# Mutating a nanobody against [ribosomal protein bS18]-alanine N-acetyltransferase

The target is [ribosomal protein bS18]-alanine N-acetyltransferase from Neisseriaceae.

Target sequence: MKTNRLAQPNDLADLQRIDTQSNPSAWTAAHFEAACTSPHDTVLVLQQQQHIVAFIVWQTVCDEMELHLIATDTAYRQQGCASALIEHMLHVAHQQNIARIFLEVRQSNHAAQQLYAKHGFVHIATRKNYYSNGENAWIMERLC

Starting nanobody, numbered sequentially along the chain: EVQLVESGGGLVQAGGSLRLSCVASGIDIEYATLAWYRQPPGNERDWVATIGNMGTKYADSVKGRFTVSRDNAKNTLYLQMNSLEPEDTATYYCWDRFYTIWGQGTLVTVSS

The two are predicted to dock like this:
């Protein structure tokens, strides 16, 4: 059984470990700690037994949200972990009367693009040379 | 059922102090991230302070005057308000980040 909860200090090493598995621009422990203390950011983890298997980070400003990061431990992929976290974020967006949610995703990351599209995100713009390797980012938006 | 109940509001003169309480039920505040917000008459809710296990943050307008704390044994969040000013007049709410639940609020009126 997998359950959602807010990240705790003992999770920081696992958050960094999981992000490093698939994110060329992985966040440091300091980035996660700053998000956990921010009044505008939420760091949610998905826990199975005593293990962190996935996480999501989003920011809320006024009536808008931005999905900053989402990652699933490679050992737990294709078990609906990322979708469960997105569904929680969407529930929070509804509760807080959020008008729109947006995110940036690498143009080459087709799996993430498909995941976001499944949850109602639509490609609205491309930022050229956004990532450090020169790769473009898709800007995707979900109207709430 | 998760509930947050604020208390301790009242009328106080400018320069005075007041301590607000928020009693939680249905959650264990030791692992929660909780915040105080305030809504001045005729205005929107403004963030005041947040406390969780990663740390504590305050809005610039209250730094040095307000202190947030927790008593885990009583499952209670506190807001100690010192050097109160008339612009601190508002209904004060506690809020839980995970459940996105608000309390009913407690009114603080600061007279000049």
């Amino acid at each position: 059984m997998k359950t959602n909860r807010l990240a705790q200090p003992n999770d920081l090493a696992d958050l960094q470990r999981i992000d490093t598995q698939s994110n060329p621009s992985a966040w440091t422990a300091a980035h996660f700690e700053a998000a956990c203390t921010s009044p505008h950011d939420t760091v949610l983890v998905l826990q199975q037994q005593q293990h962190i298997v996935a996480f999501i980070v989003w920011q809320t400003v006024c009536d808008e949200m931005e999905l900053h990061l989402i990652a699933t431990d490679t050992a737990y992929r294709q078990q609906g972990c990322a979708s469960a976290l997105i569904e929680h974020m969407l529930h929070v967006a509804h509760q807080q009367n959020i008008a729109r949610i947006f995110l940036e995703v690498r143009q080459s990351n087709h799996a993430a693009q498909q995941l976001y599209a499944k949850h109602g995100f639509v490609h609205i713009a491309t930022r050229k040379n956004y990532y450090s390797n020169g790769e473009n980012a898709w800007i995707m938006e979900r109207l709430c | 059922e998760v509930q947050l109940v604020e208390s301790g509001g009242g009328l106080v003169q400018a320069g005075g102090s007041l301590r607000l309480s928020c009693v939680a039920s249905g959650i264990d505040i030791e692992y929660a991230t909780l915040a105080w917000y305030r809504q001045p008459p005729g205005n929107e809710r403004d963030w005041v302070a947040t406390i969780g296990n990663m740390g504590t943050k305050y809005a610039d307008s209250v730094k040095g005057r307000f202190t947030v704390s927790r008593d885990n044994a009583k499952n209670t969040l506190y807001l100690q308000m010192n050097s109160l000013e008339p612009e601190d007049t508002a209904t004060y709410y506690c809020w839980d980040r995970f459940y996105t639940i608000w309390g009913q609020g407690t009114l603080v009126t600061v007279s000049s």

All structures and outcomes here are computed predictions, and none has been tested by experiment.

## Step 1: Tyr31Val and Arg97Asp

With Tyr31Val and Arg97Asp, the predicted interface is far worse than that of the starting design. The binder's Tyr31, in CDR1, makes a backbone hydrogen bond to target Gln8. Its Arg97, in CDR3, lies against target Leu6, Pro39 and Thr42 and hydrogen-bonds to the backbone of Ser38, Pro39 and Asp41. The variant cannot be placed reliably. Aspartate cannot donate those bonds, which is a plausible cause, though either mutation could be responsible. Both are dropped.

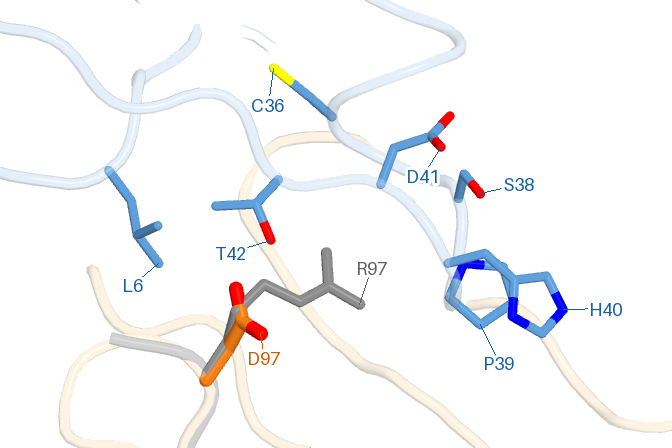
Arg97Asp laid onto the earlier pose, with the old side chain gray, the new one orange and target residues, including Ser38, Pro39 and Asp41, blue. Here and below, any dashes link polar atoms that lie close in one sampled model; only those that persist from model to model count as bonds in the text.

## Step 2: Arg97Met

Carrying Arg97Met, the binder is predicted to interact with the target far more weakly than the starting design does. Again, no dependable pose emerges. Methionine is long and flexible like arginine, but has no charge and no hydrogen bond donor. This suggests that the target's backbone around Ser38 and Asp41 needs a donor as its partner. Arg97 stays.

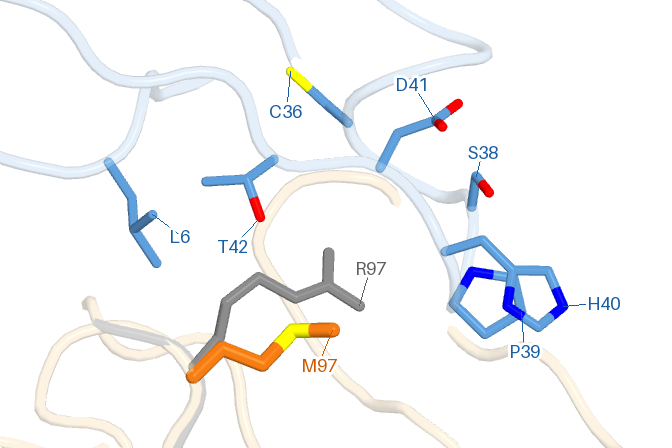
Arg97Met laid onto the earlier pose, beside target Leu6, Ser38, Pro39 and Asp41.

## Step 3: Asn53Gly and Met54Phe

Asn53Gly and Met54Phe leave the binder's modelled hold on the target tighter. In CDR2, Met54 touches target Gln8, Pro9, Leu12 and Cys36. Phe54 keeps these contacts and adds Ala7, Glu33 and Thr37. The binder's Asn53 hydrogen-bonds to target Gln8 and rests on Pro9, whereas Gly53 only grazes them. Binder Tyr31 also loses its bond to target Gln8, and binder Arg97 its contact with Thr42.

A broad ring may cover this partly nonpolar patch better, perhaps helped by a flexible neighbor, but the two effects cannot be separated. This variant becomes the best design so far.

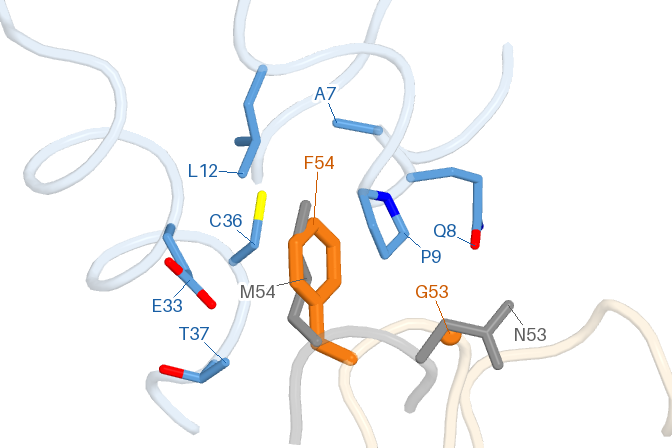
Met54Phe and Asn53Gly, with target Gln8, Pro9, Leu12, Glu33 and Cys36.

## Step 4: Phe98His

Against the best design so far, Phe98His is predicted to make a much poorer binder. Phe98, in CDR3, nestles among target Asn4, Arg5, Leu6, Leu44 and His88. With histidine, the binder finds no convincing position. The two leucines probably favor a nonpolar ring over a smaller, polar one that is costly to remove from water. Phe98 is retained.

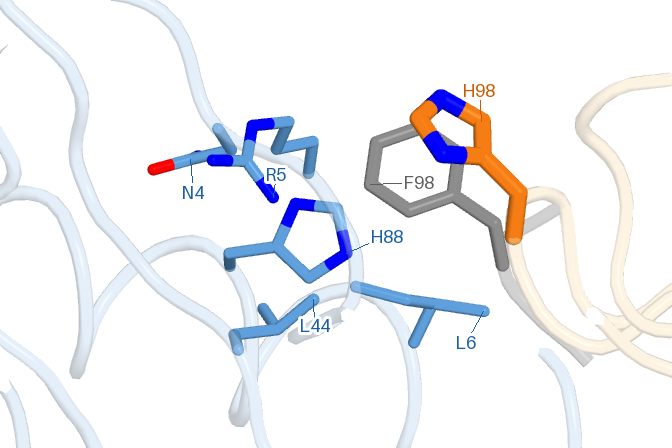
Phe98His laid onto the earlier pose, among target Asn4, Arg5, Leu6, Leu44 and His88.

## Step 5: Arg97Lys

The expected effect of Arg97Lys is that binding gets stronger. Lysine keeps arginine's contact with target Leu6 and its hydrogen bonds to the backbone of Ser38 and Asp41. It gives up both the packing and the bond at target Pro39, and restores the contact with Thr42. Unlike aspartate and methionine, it preserves a positively charged donor, and its compact tip may fit this stretch of backbone better. Lys97 is carried forward.

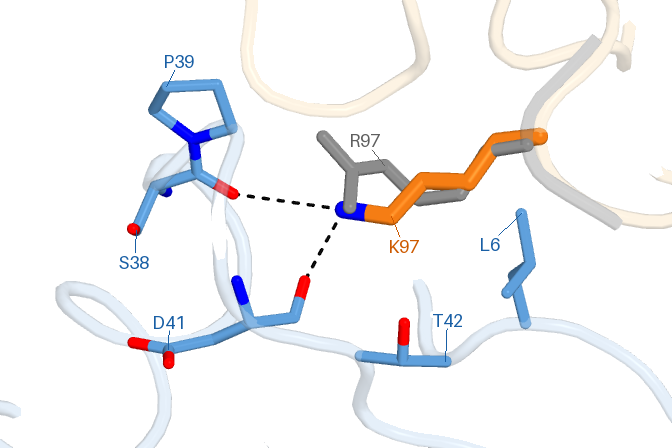
Arg97Lys, with target Leu6, Ser38, Pro39, Asp41 and Thr42.

## Step 6: Phe54Tyr and Phe98Asn

The variant with Phe54Tyr and Phe98Asn is expected to lose a great deal of affinity. Beforehand, the binder's Phe54 covers the target patch around Pro9 and Leu12, and its Phe98 the patch around Leu6 and Leu44. Afterwards, the pose is too uncertain to read contacts from. Both mutations bring polar groups to nonpolar surfaces, so either could do the damage. Neither is kept.

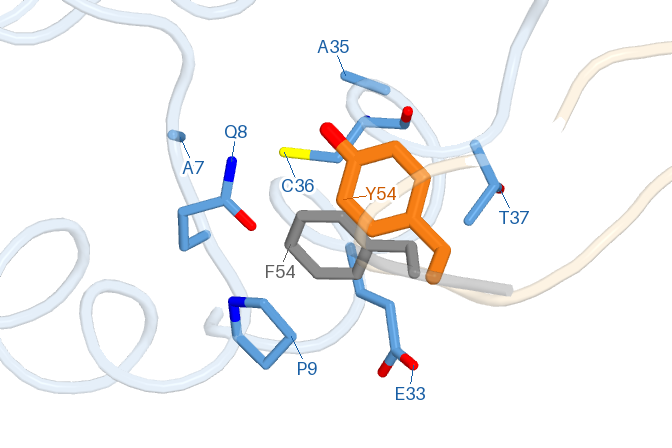
Phe54Tyr laid onto the earlier pose, near target Gln8, Pro9, Glu33 and Cys36.

## Step 7: Tyr99His

With Tyr99His, the computed interface is better than that of the best design so far. The binder's Tyr99, in CDR3, only brushes target Gln95, and His99 makes no lasting contact with the target. The contacts do not explain the gain. His99 is carried forward.

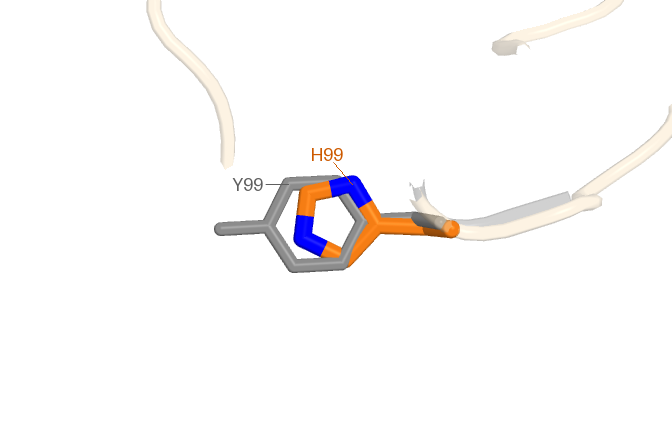
Tyr99His, with no target residue near enough to be drawn.

## Step 8: Phe54Tyr

Carrying Phe54Tyr as its only new mutation, the binder forms a far weaker predicted interaction. Tyrosine still lies against target Gln8, Pro9, Glu33, Cys36 and Thr37, and adds a hydrogen bond to the backbone of Gln8, but it loses Ala7 and Leu12. The hydroxyl seems to keep the ring from settling onto those nonpolar residues, a cost the new bond does not repay. Phe54 stays.

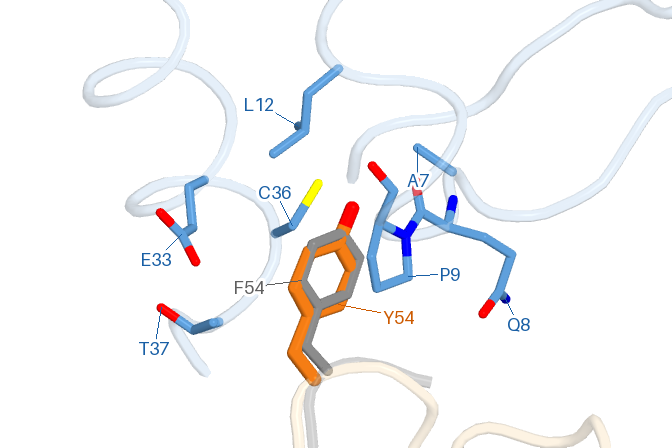
Phe54Tyr, with target Ala7, Gln8, Pro9, Leu12 and Cys36.

## Step 9: Ile29Val and Thr100Gly

Ile29Val and Thr100Gly tighten the binder's computed hold on the target. Position 29, in CDR1, has no stable target contact before or after. In CDR3, Thr100 rests on target Val92, while Gly100 only skims Val92, Gln95 and Gln96. Nearby, binder Trp95 gains packing and a hydrogen bond with target Gln96, and binder Phe98 gains a backbone hydrogen bond to target His88.

Removing the side chain may let CDR3 settle against this target helix, although a contribution from Val29 cannot be excluded. Both mutations join the best design so far.

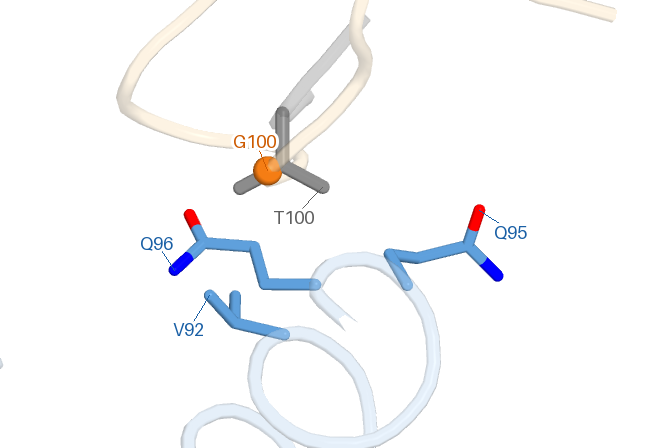
Thr100Gly, with target Val92, Gln95 and Gln96.

## Step 10: Phe98Ser

Phe98Ser is predicted to leave the nanobody a much poorer binder. Serine retains the backbone hydrogen bond to target His88 and the contact with Leu6, but the packing against Asn4, Arg5, Leu44 and His88 disappears. Together with the histidine result, this points to a need for a large nonpolar side chain here. The mutation is discarded.

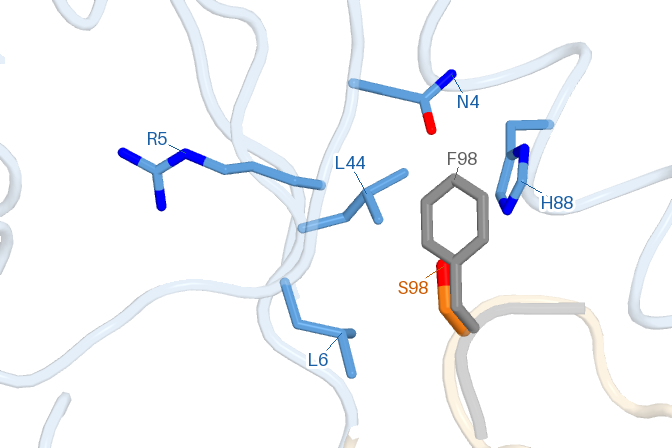
Phe98Ser, with target Asn4, Arg5, Leu6, Leu44 and His88.

## Step 11: Gly100Leu

The predicted effect of Gly100Leu is that binding gets much weaker. Leucine presses against target Val92 and Gln95, which glycine hardly reaches. However, the contacts gained in step 9 vanish: binder Trp95 lets go of target Gln96, and binder Phe98 loses its backbone bond to target His88. The side chain may act as a wedge between loop and helix, making contacts of its own while spoiling the overall fit. Gly100 stays.

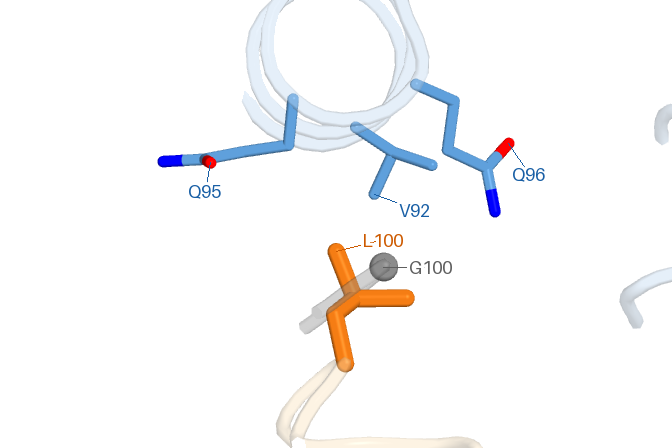
Gly100Leu, with target Val92, Gln95 and Gln96.

## Step 12: Trp95Gln

The Trp95Gln variant is expected to keep roughly the affinity of the best design so far. The binder's Trp95, in CDR3, leans on target Gln96 and hydrogen-bonds to it, while glutamine makes only a glancing contact. That interaction therefore seems to be worth little, and its loss is unlikely to explain step 11 alone. With no clear gain, Trp95 remains.

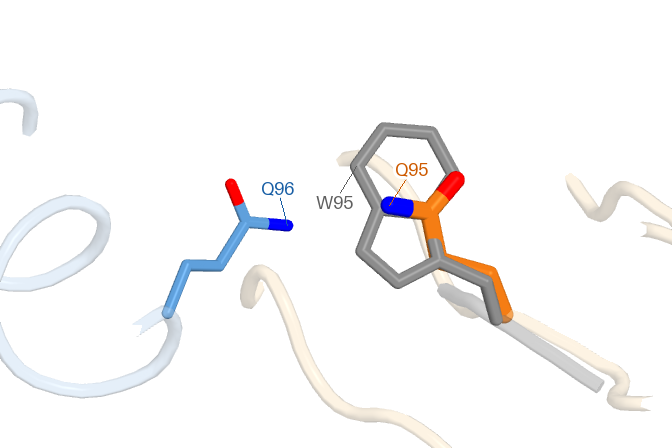
Trp95Gln in the binder, beside target Gln96.

## Step 13: Gly100Arg

With Gly100Arg, the modelled interface is far worse than that of the best design so far. Glycine sits lightly against target Val92, Gln95 and Gln96, whereas the arginine variant has no trustworthy placement. Since a charged side chain and a nonpolar one both fare badly here, bulk is the probable problem. The mutation is dropped.

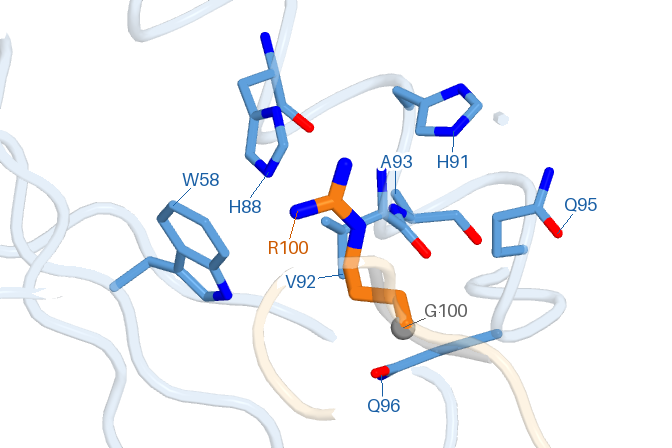
Gly100Arg laid onto the earlier pose, near target His88, His91, Val92, Gln95 and Gln96.

## Step 14: Gly53Ser and Gly100Leu

Carrying Gly53Ser and Gly100Leu, the binder forms a far weaker modelled interaction. Ser53 regains the hydrogen bond to target Gln8 and the contact with Pro9 that asparagine made, and Leu100 again meets target Val92 and Gln95. Meanwhile, binder Thr33 parts from target Leu6, and binder Trp95 from target Gln96. Gly100Leu is already very harmful alone, so the effect of serine cannot be judged. Both glycines stay.

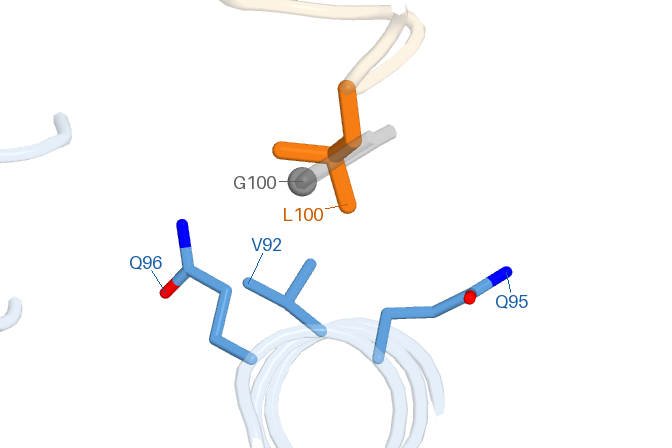
Gly100Leu in the double mutant, with target Val92, Gln95 and Gln96.

## Step 15: Ile101Pro

Ile101Pro leaves the binder's predicted hold much looser. Ile101, in CDR3, lies against target Gln95. Proline scarcely reaches that residue, and binder Trp95 loses its hydrogen bond to target Gln96. These are modest losses for so large a drop. Proline also restricts the backbone and removes its amide hydrogen, so it may distort the loop. Ile101 is retained.

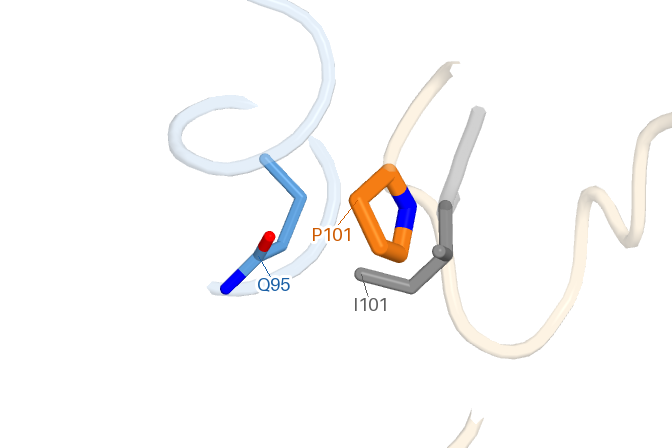
Ile101Pro, beside target Gln95.

## Step 16: Phe54Val and His99Thr

Against the best design so far, Phe54Val and His99Thr are predicted to make a far poorer binder. Valine keeps target Pro9, Cys36 and Thr37 but no longer reaches Ala7, Gln8, Leu12 or Glu33. His99 by now grazes target His91, Val92 and Gln95, and threonine does the same. Binder Trp47 gains a contact with target His40, while binder Thr33 loses target Leu6 and binder Trp95 loses its bond to target Gln96.

The shrunken footprint at position 54 is the likelier cause, though this pair cannot prove it. Neither mutation is kept.

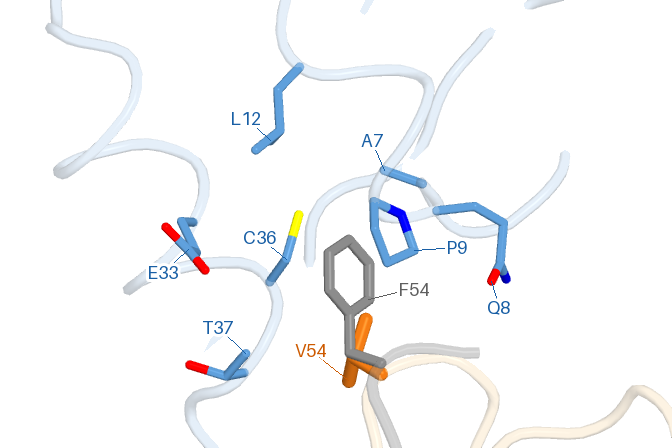
Phe54Val, with target Ala7, Pro9, Leu12, Cys36 and Thr37.

## Step 17: Gly53Ile and Ile101Tyr

The expected effect of Gly53Ile and Ile101Tyr is that binding gets weaker. Ile53 makes fuller contact with target Gln8 and Pro9 than glycine does. Tyr101 keeps the contact with target Gln95 and adds a hydrogen bond to His91. Yet binder Thr33 loses target Leu6, and binder Trp95 its bond to target Gln96. One or both larger side chains may nudge the binder out of its preferred position. Both are discarded.

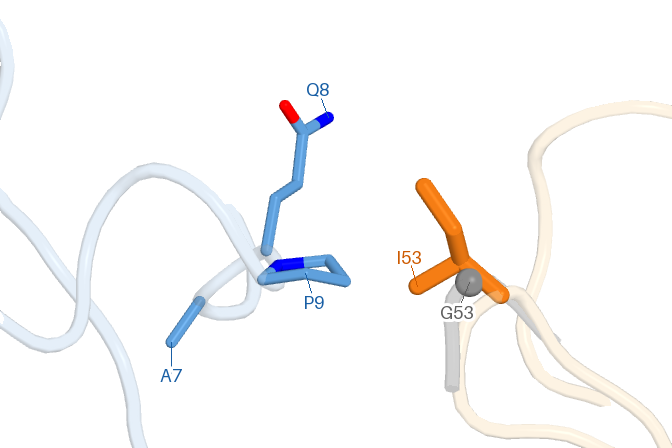
Gly53Ile, with target Ala7, Gln8 and Pro9.

## Step 18: Trp95Tyr

The Trp95Tyr variant is expected to have about the same affinity as the best design so far. Tyrosine gives up the hydrogen bond to target Gln96 and hardly touches it. Other binder residues step in: Gly100 makes a backbone hydrogen bond to that glutamine, and Trp102 both bonds to it and rests against it. As in step 12, tryptophan appears replaceable, but the design is left unchanged.

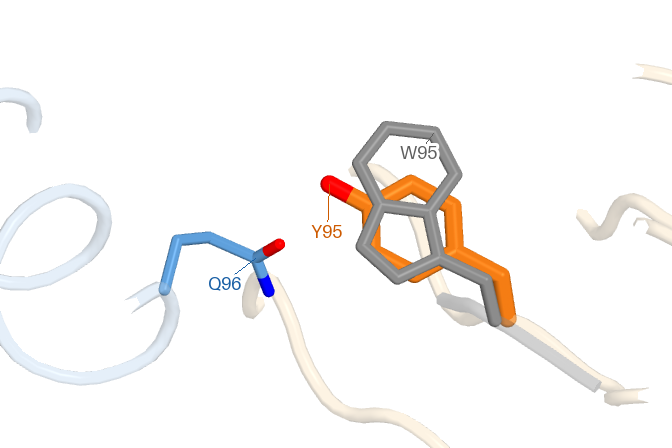
Trp95Tyr in the binder, beside target Gln96.

## The resulting design and what the target favors

The best design overall comes from step 9 and carries Ile29Val, Asn53Gly, Met54Phe, Arg97Lys, Tyr99His and Thr100Gly. It is predicted to bind far better than the starting nanobody, and its interface is modelled with confidence.

Final sequence: EVQLVESGGGLVQAGGSLRLSCVASGIDVEYATLAWYRQPPGNERDWVATIGGFGTKYADSVKGRFTVSRDNAKNTLYLQMNSLEPEDTATYYCWDKFHGIWGQGTLVTVSS

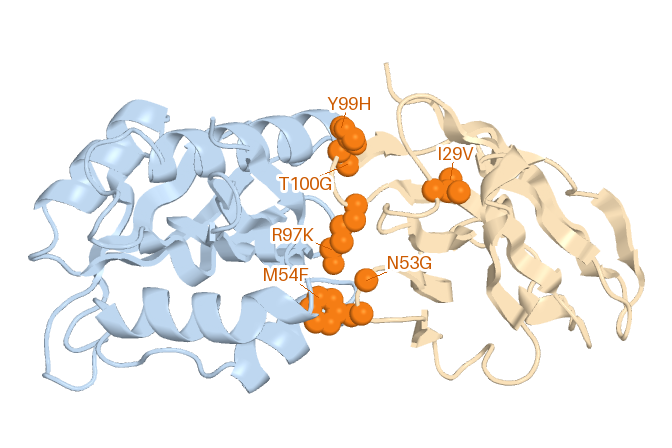
The whole final complex, with the target pale blue, the binder pale orange and the side chains that differ from the start as orange spheres.

The predictions favor an interface built on three binder positions. At 54, they favor phenylalanine, spread over the target patch that includes Ala7, Pro9, Leu12 and Cys36, where even an added hydroxyl is costly. At 97, they favor a positively charged donor for the backbone of target Ser38 and Asp41, with lysine ahead of arginine and methionine far behind. At 98, they again favor phenylalanine, set against target Leu6, Leu44 and His88, over smaller, polar residues.

Facing the target helix that bears Val92, Gln95 and Gln96, the predictions favor glycine at binder position 100 and isoleucine over proline at 101. Binder position 95 accepts tryptophan, glutamine or tyrosine about equally. Histidine is preferred to tyrosine at 99 for no visible reason, and Val29 and Gly53 are supported only as members of pairs. The binder's Thr33, Tyr37, Trp47 and Lys57 add contacts with target Leu6, Pro39 and Thr37, but their importance is untested.

The changes to avoid, on these predictions, are polar replacements for either phenylalanine, loss of the charged donor at 97, bulk at 100 and proline at 101. An extra contact or hydrogen bond appears to be a poor trade when it disturbs the fit around it.